Mutating an antibody Fv against a Nostocales chromosome segregation ATPase

The target is a chromosome segregation ATPase from Nostocales, possibly just one domain of it. The site centres on a helix bearing both charged and hydrophobic side chains, with a strand and several loops alongside.

Target sequence: MPPIQPVEPSLQPPVNGNWYLLSVRSKKRELFLKYLELAITQNNLRELILQVQIPQESVYEDIVLVNLSNFKTAYTFLQKVDCFQNIERKPLQSEQVTRMLASKQK

Starting Fv: VH: EVQLQESGPSLVKPSQTLSLTCSVTGDSTSYLFRSWIRKFPGNKLEYMGYILYGGSTNYHPSLKSRISITRDTSKNQYYLQLNSVTTEDTATYYCASGVLEVWGAGTTVTVSS VL: DIVLTQSPATLSVTPGDSVSLSCRASQSVEKALHWYQQKSHESPRLLIKYAKELASGIPSRFSGSGSGTDFTLSINSVETEDFGMYFCQQFHSSSYTFGGGTKLEIK

Predicted starting complex, target first:
């Protein structure tokens, strides 16, 4: 059985995890995101990997921000995704996430 | 089973904005990628771009100046806007989810005076 | 942009024949290649993932092989429902691109 909740118009995914800084192989962020999507659907990881966001400034070109419900379990899967390089064990503060995502691409 | 359905006008005049909606039903989980693709007369497929679940977008370079993809997660819908259309934008438009794993039925849009 | 060149453009066969369809990339796409079938008046249907993994619900007579720049879709013992268009599509670059297609038609 797939993990089942009906799509409801007013329901948002809960943001009950922590944000982490994930780095990918140089210049491979786009490809990593595609492999991540395939891994999420193949292994049914949406309750584990709650959100994925991309900072827009070029200094963050190899950075992905991920919201994880359980770091240790998520790491087991994330480290197998092609183009994965590292994920910082220490969660980001919400202010850091907001600042990184507020930047605009030139 | 995930199901996708495109909706919008079948006829648009040159210089106007083409606006399409993709409605997603039957989905028990959200896909990360939400994409628009079009098929021209003559069966050539062009990937137009995507929006991630979190809102980040990426567009085909030839369309970047006039395309916008947005979403409304509360309605489980996402949208295509293509500004300043010409007859060369006449195509069948598809929405798709994932790394193009599930496709909508397609909607044919003609750009004509 | 990565150009995908499919050959032949048209392949005429009798049901029961086995066939191979070619897709060549202008630069390496590693394993980041999907195969689709599109019949008349239908949306594309995913057949093969990652160059060689059979998609859910796809009959085992379909198989994929290759990596890098040279890819093959094989259909063992073509059935009447297999006639239609076949496209390869790469997702290695930021812009997905599609091959021009191979039309599989009855001889």
């Amino acid at each position: 059985m797939p993990p089942i909740q009906p799509v409801e118009p007013s329901l948002q995914p809960p943001v009950n995890g922590n944000w982490y800084l994930l780095s990918v192989r140089s210049k491979k962020r786009e490809l990593f995101l595609k492999y991540l999507e395939l891994a999420i659907t193949q292994n049914n990881l949406r309750e584990l990997i709650l959100q994925v966001q991309i900072p827009q400034e070029s200094v963050y070109e190899d950075i992905v921000l991920v919201n994880l419900s359980n770091f240790k379990t998520a790491y087991t899967f994330l480290q197998k995704v092609d183009c994965f390089q590292n994920i910082e064990r220490k969660p980001l503060q919400s202010e850091q996430v907001t600042r990184m995502l507020a930047s605009k691409q030139k | 089973e995930v199901q996708l359905q495109e909706s919008g006008p079948s006829l648009v005049k040159p210089s106007q904005t083409l606006s399409l909606t993709c409605s997603v039903t039957g989905d028990s989980t959200s896909y990360l990628f939400r994409s628009w693709i079009r098929k021209f007369p003559g069966n050539k497929l062009e990937y137009m771009g995507y929006i991630l679940y979190g809102g980040s977008t990426n567009y085909h370079p030839s369309l970047k100046s006039r395309i916008s993809i947005t979403r409304d997660t509360s309605k489980n819908q996402y949208y295509l806007q293509l500004n300043s259309v010409t007859t060369e934008d006449t195509a069948t438009y598809y929405c798709a989810s994932g790394v193009l794993e599930v496709w909508g039925a397609g909607t044919t849009v003609t750009v004509s005076s | 942009d990565i150009v995908l060149t499919q050959s032949p453009a048209t392949l005429s066969v009798t049901p029961g024949d086995s066939v191979s369809l070619s897709c060549r990339a202008s630069q390496s796409v590693e394993k980041a290649l999907h195969w689709y079938q599109q019949k008349s008046h239908e949306s594309p249907r995913l057949l093969i993932k990652y160059a060689k993994e059979l998609a859910s619900g796809i009959p085992s007579r379909f198989s994929g092989s290759g990596s890098g720049t040279d890819f093959t879709l094989s259909i063992n013992s073509v059935e009447t429902e297999d006639f239609g268009m076949y496209f390869c599509q790469q997702f290695h670059s930021s812009s997905y691109t599609f091959g021009g297609g191979t039309k599989l038609e009855i001889k």

The structures here are predictions, and every verdict on binding is computed from their interfaces rather than measured. Binder residues carry H: or L: for the heavy or light chain, target residues have no prefix, and numbering is sequential along each chain.

The first variant is L:H92->F in CDR-L3, where the histidine only grazes K28 and L31. It is predicted to bind more tightly and becomes the working design. The pose shifts and the phenylalanine rests against L31, probably because a nonpolar ring is a better partner for leucine.

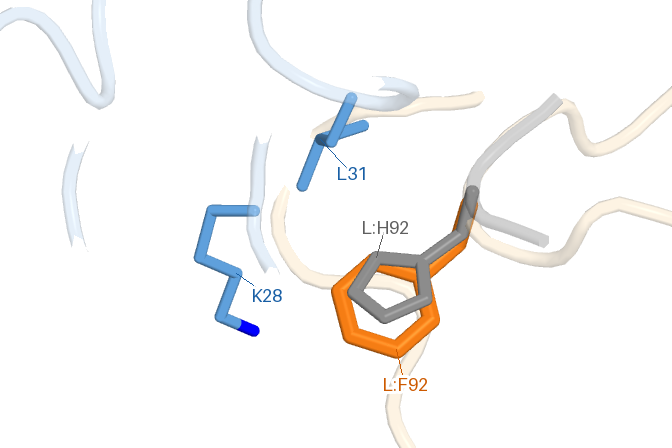
L:H92->F beside K28 and L31, with the old side chain gray, the new one orange and target residues blue. The close-ups each come from a single predicted structure, whose polar contacts are dashed; only those that persist from model to model count as bonds in the text.

In the same loop, L:Y96->D replaces a tyrosine lying against K34. This is expected to help, and it is carried forward. The aspartate forms a salt bridge with K34, which apparently outweighs the cost of bringing a negative charge near E30.

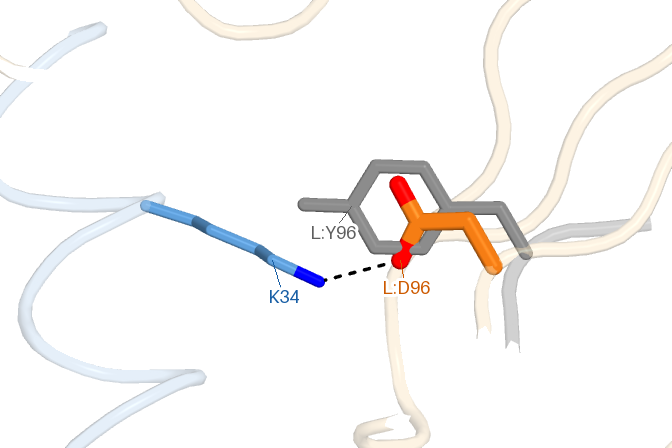
L:Y96->D with K34.

H:L32->G removes a CDR-H1 leucine that touches V52 and hydrogen-bonds to E37 through its backbone. The variant is expected to be a weaker binder. Glycine hardly reaches E37, the pose moves, and H:Y31 and H:F33 also lose interactions with E37. New contacts elsewhere do not compensate, suggesting that the leucine holds this loop against the helix.

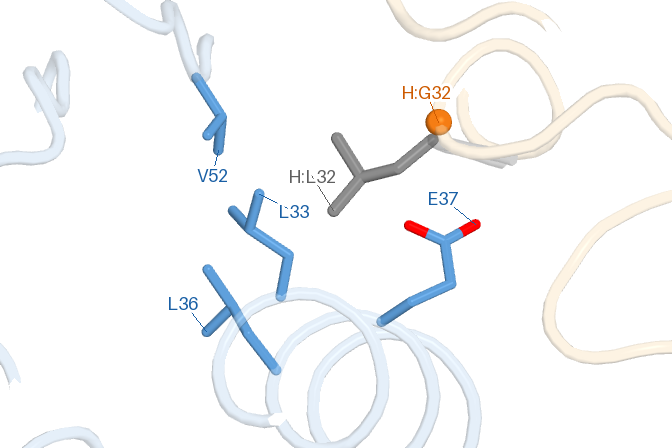
H:L32->G with L33, L36, E37 and V52.

H:D27->S changes a CDR-H1 aspartate that just brushes R46. Predicted binding is about the same, so the aspartate stays. Serine makes no lasting contact, and the opposite charges were probably too loosely paired to matter.

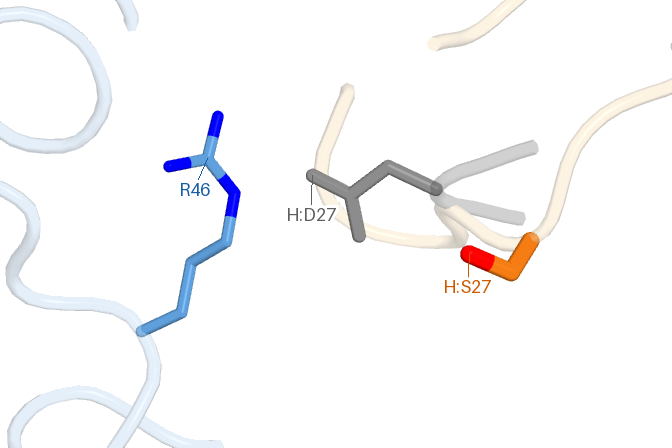
H:D27->S near R46.

In CDR-H2, H:Y50->F takes the hydroxyl from a tyrosine that both leans on E30 and hydrogen-bonds to it. The mutation is expected to hurt. The ring still meets E30 in a shifted pose, which points to the missing hydrogen bond as the cost.

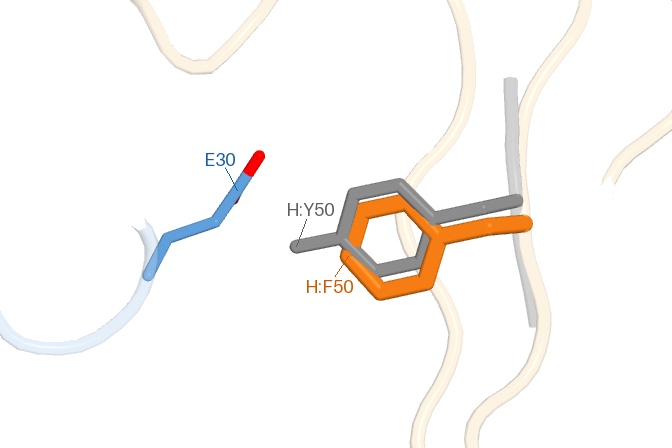
H:Y50->F with E30.

H:S56->T adds a methyl group to a CDR-H2 serine that contacts I54 and hydrogen-bonds to Q56. No real change in binding is predicted, and serine is retained. The pose shifts, but threonine makes both interactions, so the methyl seems to add little.

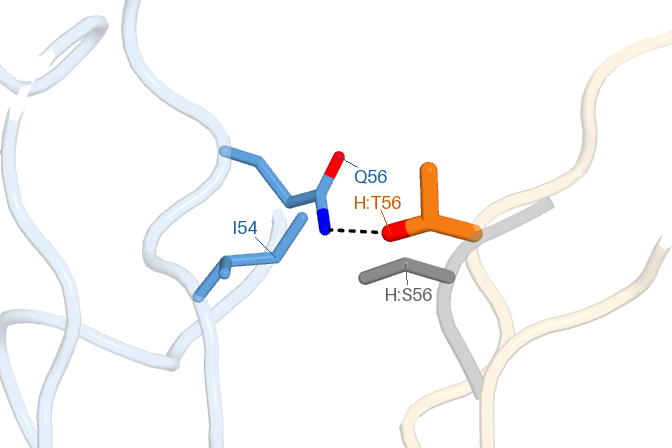
H:S56->T with I54 and Q56.

L:S93->N alters a CDR-L3 serine whose backbone hydrogen-bonds to K34. This variant is predicted to bind more weakly. Asparagine loses that bond and only skims E30 and K34, perhaps because the larger side chain changes how the backbone sits.

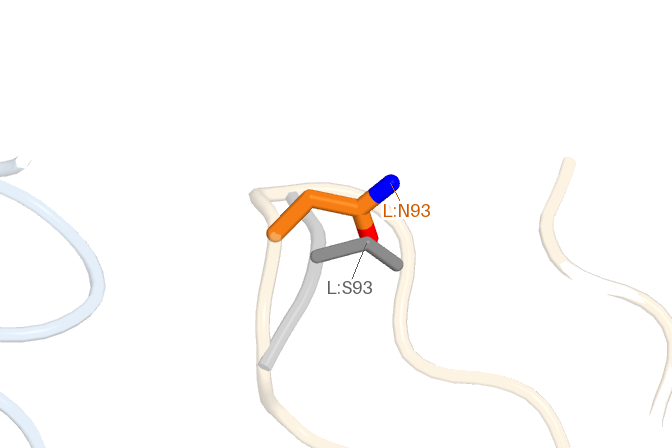
A close view of L:S93->N.

H:Y50->L puts an aliphatic side chain in place of the tyrosine that rests on and bonds to E30. It is expected to be a much weaker binder. Leucine scarcely reaches E30, so the likely penalty is losing the ring's packing along with the hydrogen bond.

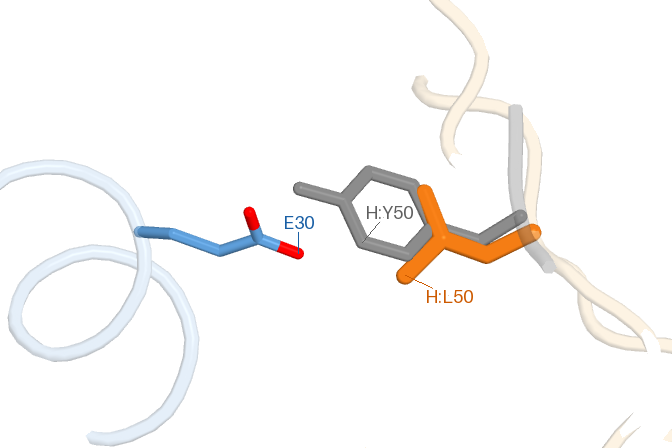
H:Y50->L with E30.

In CDR-H3, H:V99->I enlarges a valine nestled among K34, E37 and L38. The predicted effect is neutral, and valine remains. Isoleucine touches the same residues, its extra carbon apparently tolerated without finding anything new.

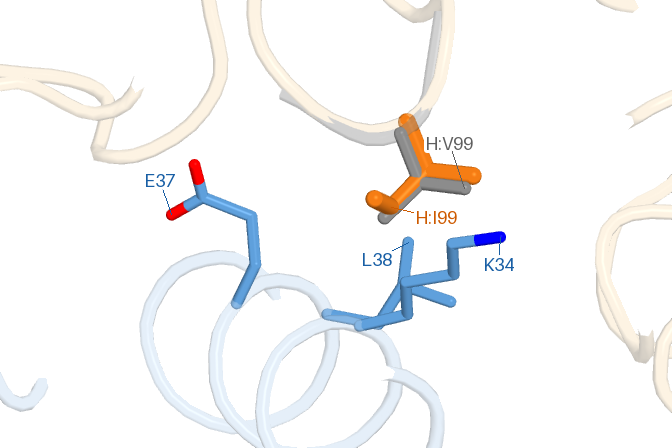
H:V99->I among K34, E37 and L38.

H:Y50->G strips away both the ring and the hydroxyl that engage E30. Weaker binding is predicted. Glycine makes no stable contact and H:S56 leaves I54, although H:N58 picks up a hydrogen bond to E30. That substitute bond may explain why glycine costs less than leucine.

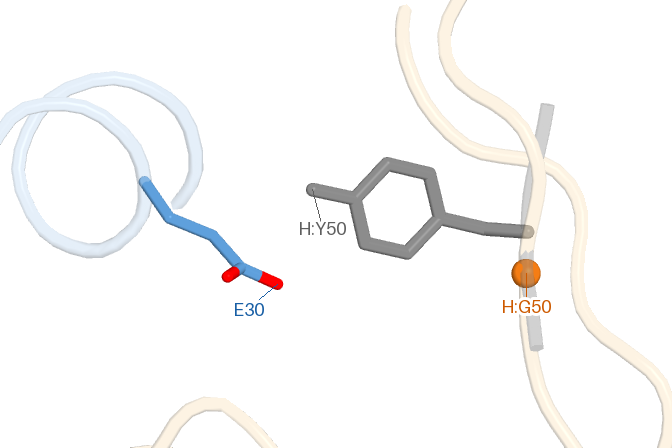
H:Y50->G with E30.

L:E53->D shortens a CDR-L2 glutamate in marginal contact with Q42. It is expected to make little difference and is not kept. The pose shifts and aspartate has no regular partner, but there was probably little to lose.

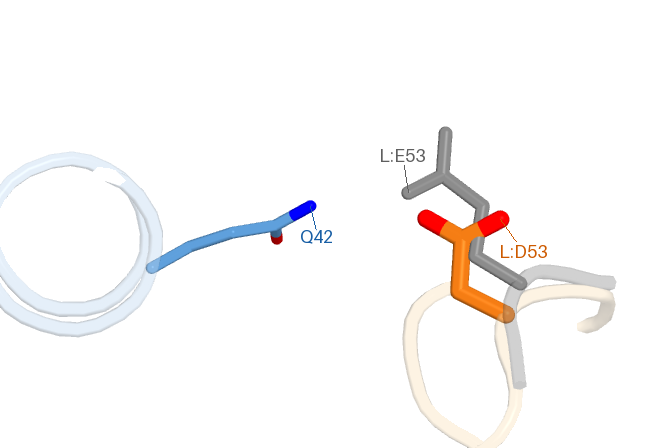
L:E53->D near Q42.

H:L52->F replaces a CDR-H2 leucine that sits against I54. The variant is expected to be a stronger binder and becomes the working design. Phenylalanine spans L33 and I54, while H:Y53 gains contact with V52. This broader hydrophobic cover across helix and strand seems worth the losses: H:S56 lets go of I54 and Q56, and the L:F91 backbone no longer bonds to K34.

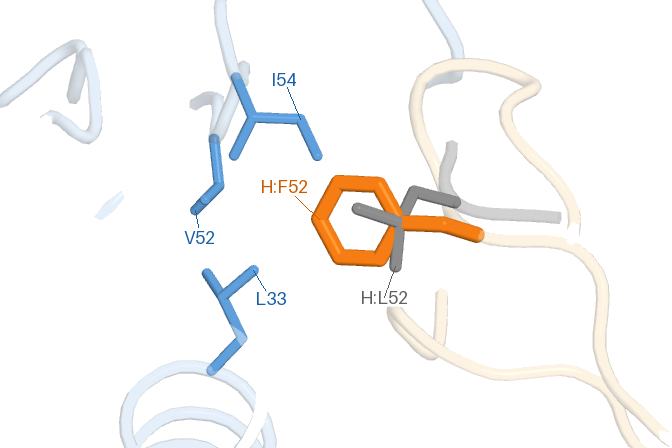
H:L52->F with L33, V52 and I54.

H:V99->F brings an aromatic ring to the valine position that meets K34, E37 and L38. It is expected to hurt. Phenylalanine still contacts K34 and L38 and makes a backbone hydrogen bond to E37, but L:H34 loses L38 and L:Y50 loses its bond to Q42. The ring may crowd the neighbouring light chain.

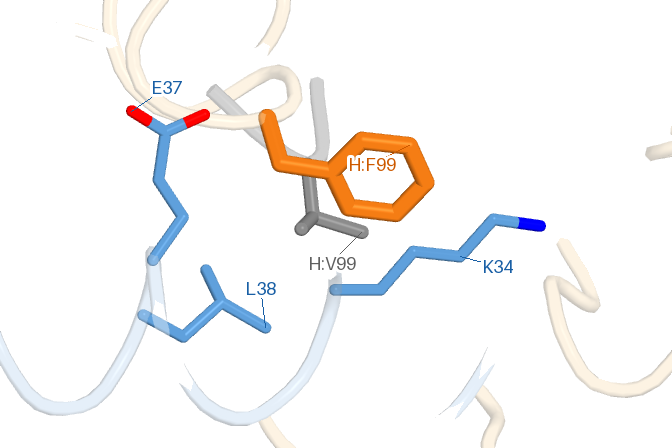
H:V99->F among K34, E37 and L38.

In CDR-H1, H:S30->V replaces a serine that lightly touches R46. The result is predicted to bind more weakly. Valine actually gains contact, reaching I40, T41 and R46, while L:S94 loses its hydrogen bond to E30. The contacts do not clearly explain the outcome.

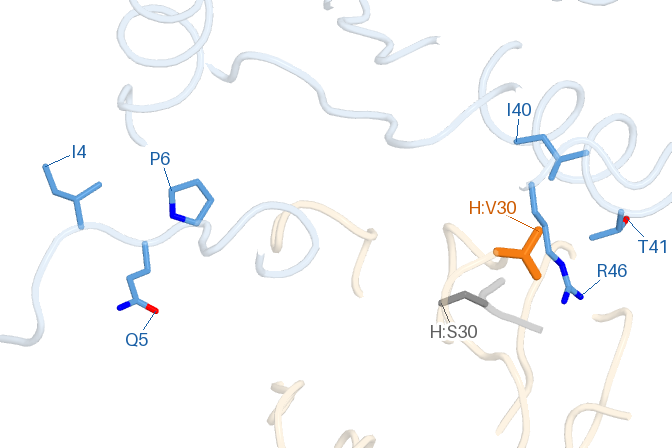
H:S30->V with surrounding residues including I40, T41 and R46.

H:F33->V shrinks a CDR-H1 phenylalanine that lies across L33, K34 and E37 and bonds to E37 through its backbone. Predicted binding is far weaker. Valine keeps only a glancing contact with E37, the negative H:E101 comes close to that same glutamate, and light-chain contacts with L38 and Q42 are lost. The ring probably seats much of the interface on the helix.

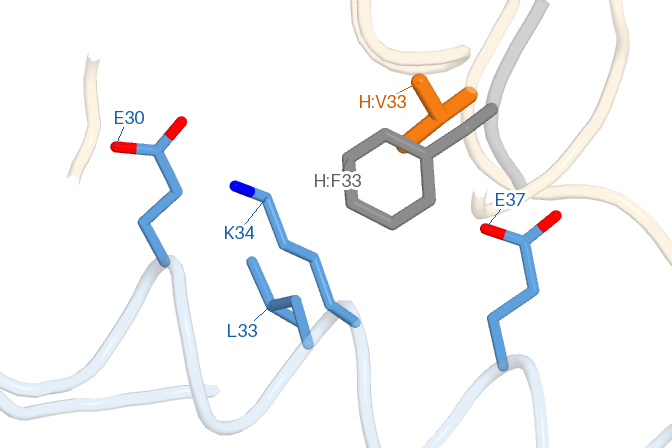
H:F33->V with E30, L33, K34 and E37.

H:L32->G returns, now in the working design carrying H:F52, where the leucine touches E37 and V52 and has its backbone bond to E37. It is again expected to hurt. The pose moves and glycine nearly loses E37, so the larger CDR-H2 ring apparently cannot stand in for this leucine.

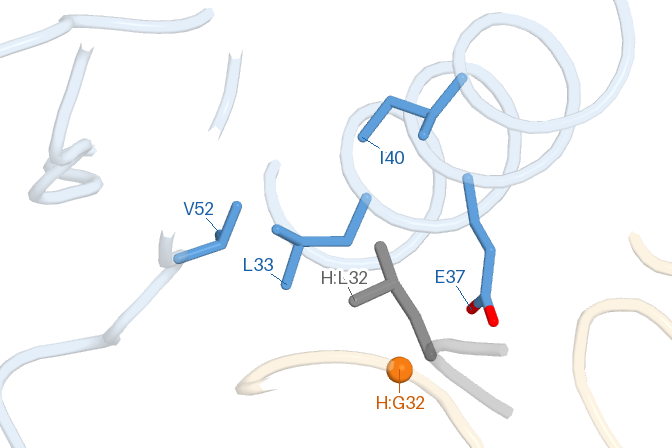
H:L32->G with L33, E37, I40 and V52.

H:G98->F adds a large side chain to a CDR-H3 glycine just within reach of E37. This is expected to be a weaker binder. The ring settles on E37, but H:F33 and H:V99 stop packing there and H:Y53 leaves V52. It seems to displace contacts better than the one it makes.

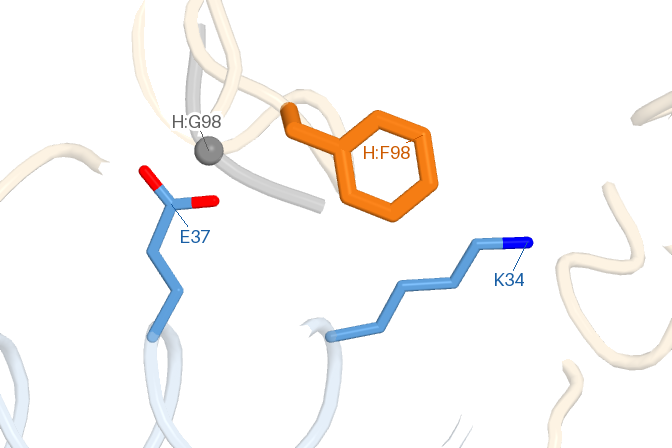
H:G98->F with K34 and E37.

H:S30->T adds a methyl to the serine that brushes R46. Predicted binding is essentially unchanged, and the working design stands. Threonine touches R46 just as lightly. Since it is shaped much like valine, the hydroxyl may be what this position prefers.

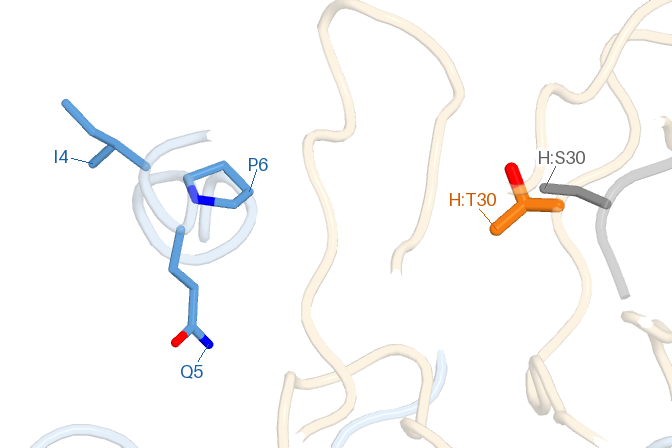
H:S30->T near I4, Q5 and P6.

The best design overall is L:H92->F + L:Y96->D + H:L52->F. It is predicted to bind far more tightly than the starting Fv, with a confidently modelled interface.

Final Fv: VH: EVQLQESGPSLVKPSQTLSLTCSVTGDSTSYLFRSWIRKFPGNKLEYMGYIFYGGSTNYHPSLKSRISITRDTSKNQYYLQLNSVTTEDTATYYCASGVLEVWGAGTTVTVSS VL: DIVLTQSPATLSVTPGDSVSLSCRASQSVEKALHWYQQKSHESPRLLIKYAKELASGIPSRFSGSGSGTDFTLSINSVETEDFGMYFCQQFFSSSDTFGGGTKLEIK

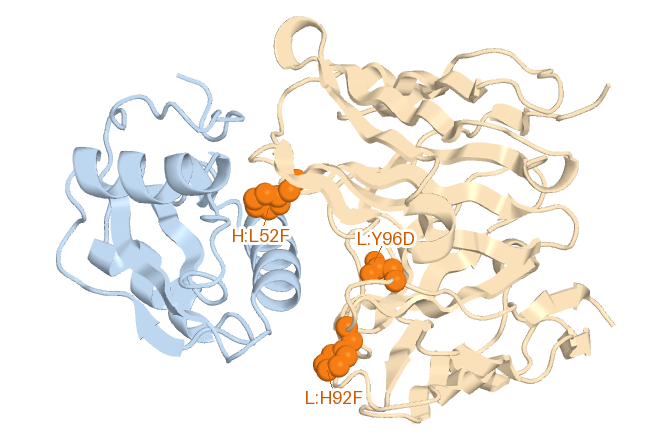
The final complex, with the target pale blue, the binder pale orange and the mutated side chains as orange spheres.

The predictions favor a binder that covers the helix with aromatic rings and gives its charged residues specific partners. H:F33 lies across L33, K34 and E37, supported by H:L32, and both offer backbone hydrogen bonds to E37. E30 is best served by the ring and hydroxyl of H:Y50, and K34 by the carboxylate of L:D96. Phenylalanine suits the hydrophobic patches, with L:F92 on L31 and H:F52 bridging L33 and I54.

The predictions also favor a compact CDR-H3, with H:G98 and either valine or isoleucine at H:99, along with a small hydroxyl side chain at H:30 and serine over asparagine at L:93. They argue against shrinking H:L32, H:F33 or H:Y50, and against adding bulk that pushes neighbours off the target. Extra contacts alone are a poor guide: several variants restore backbone hydrogen bonds from L:F91 and L:S93 to K34 and are still predicted to bind more weakly.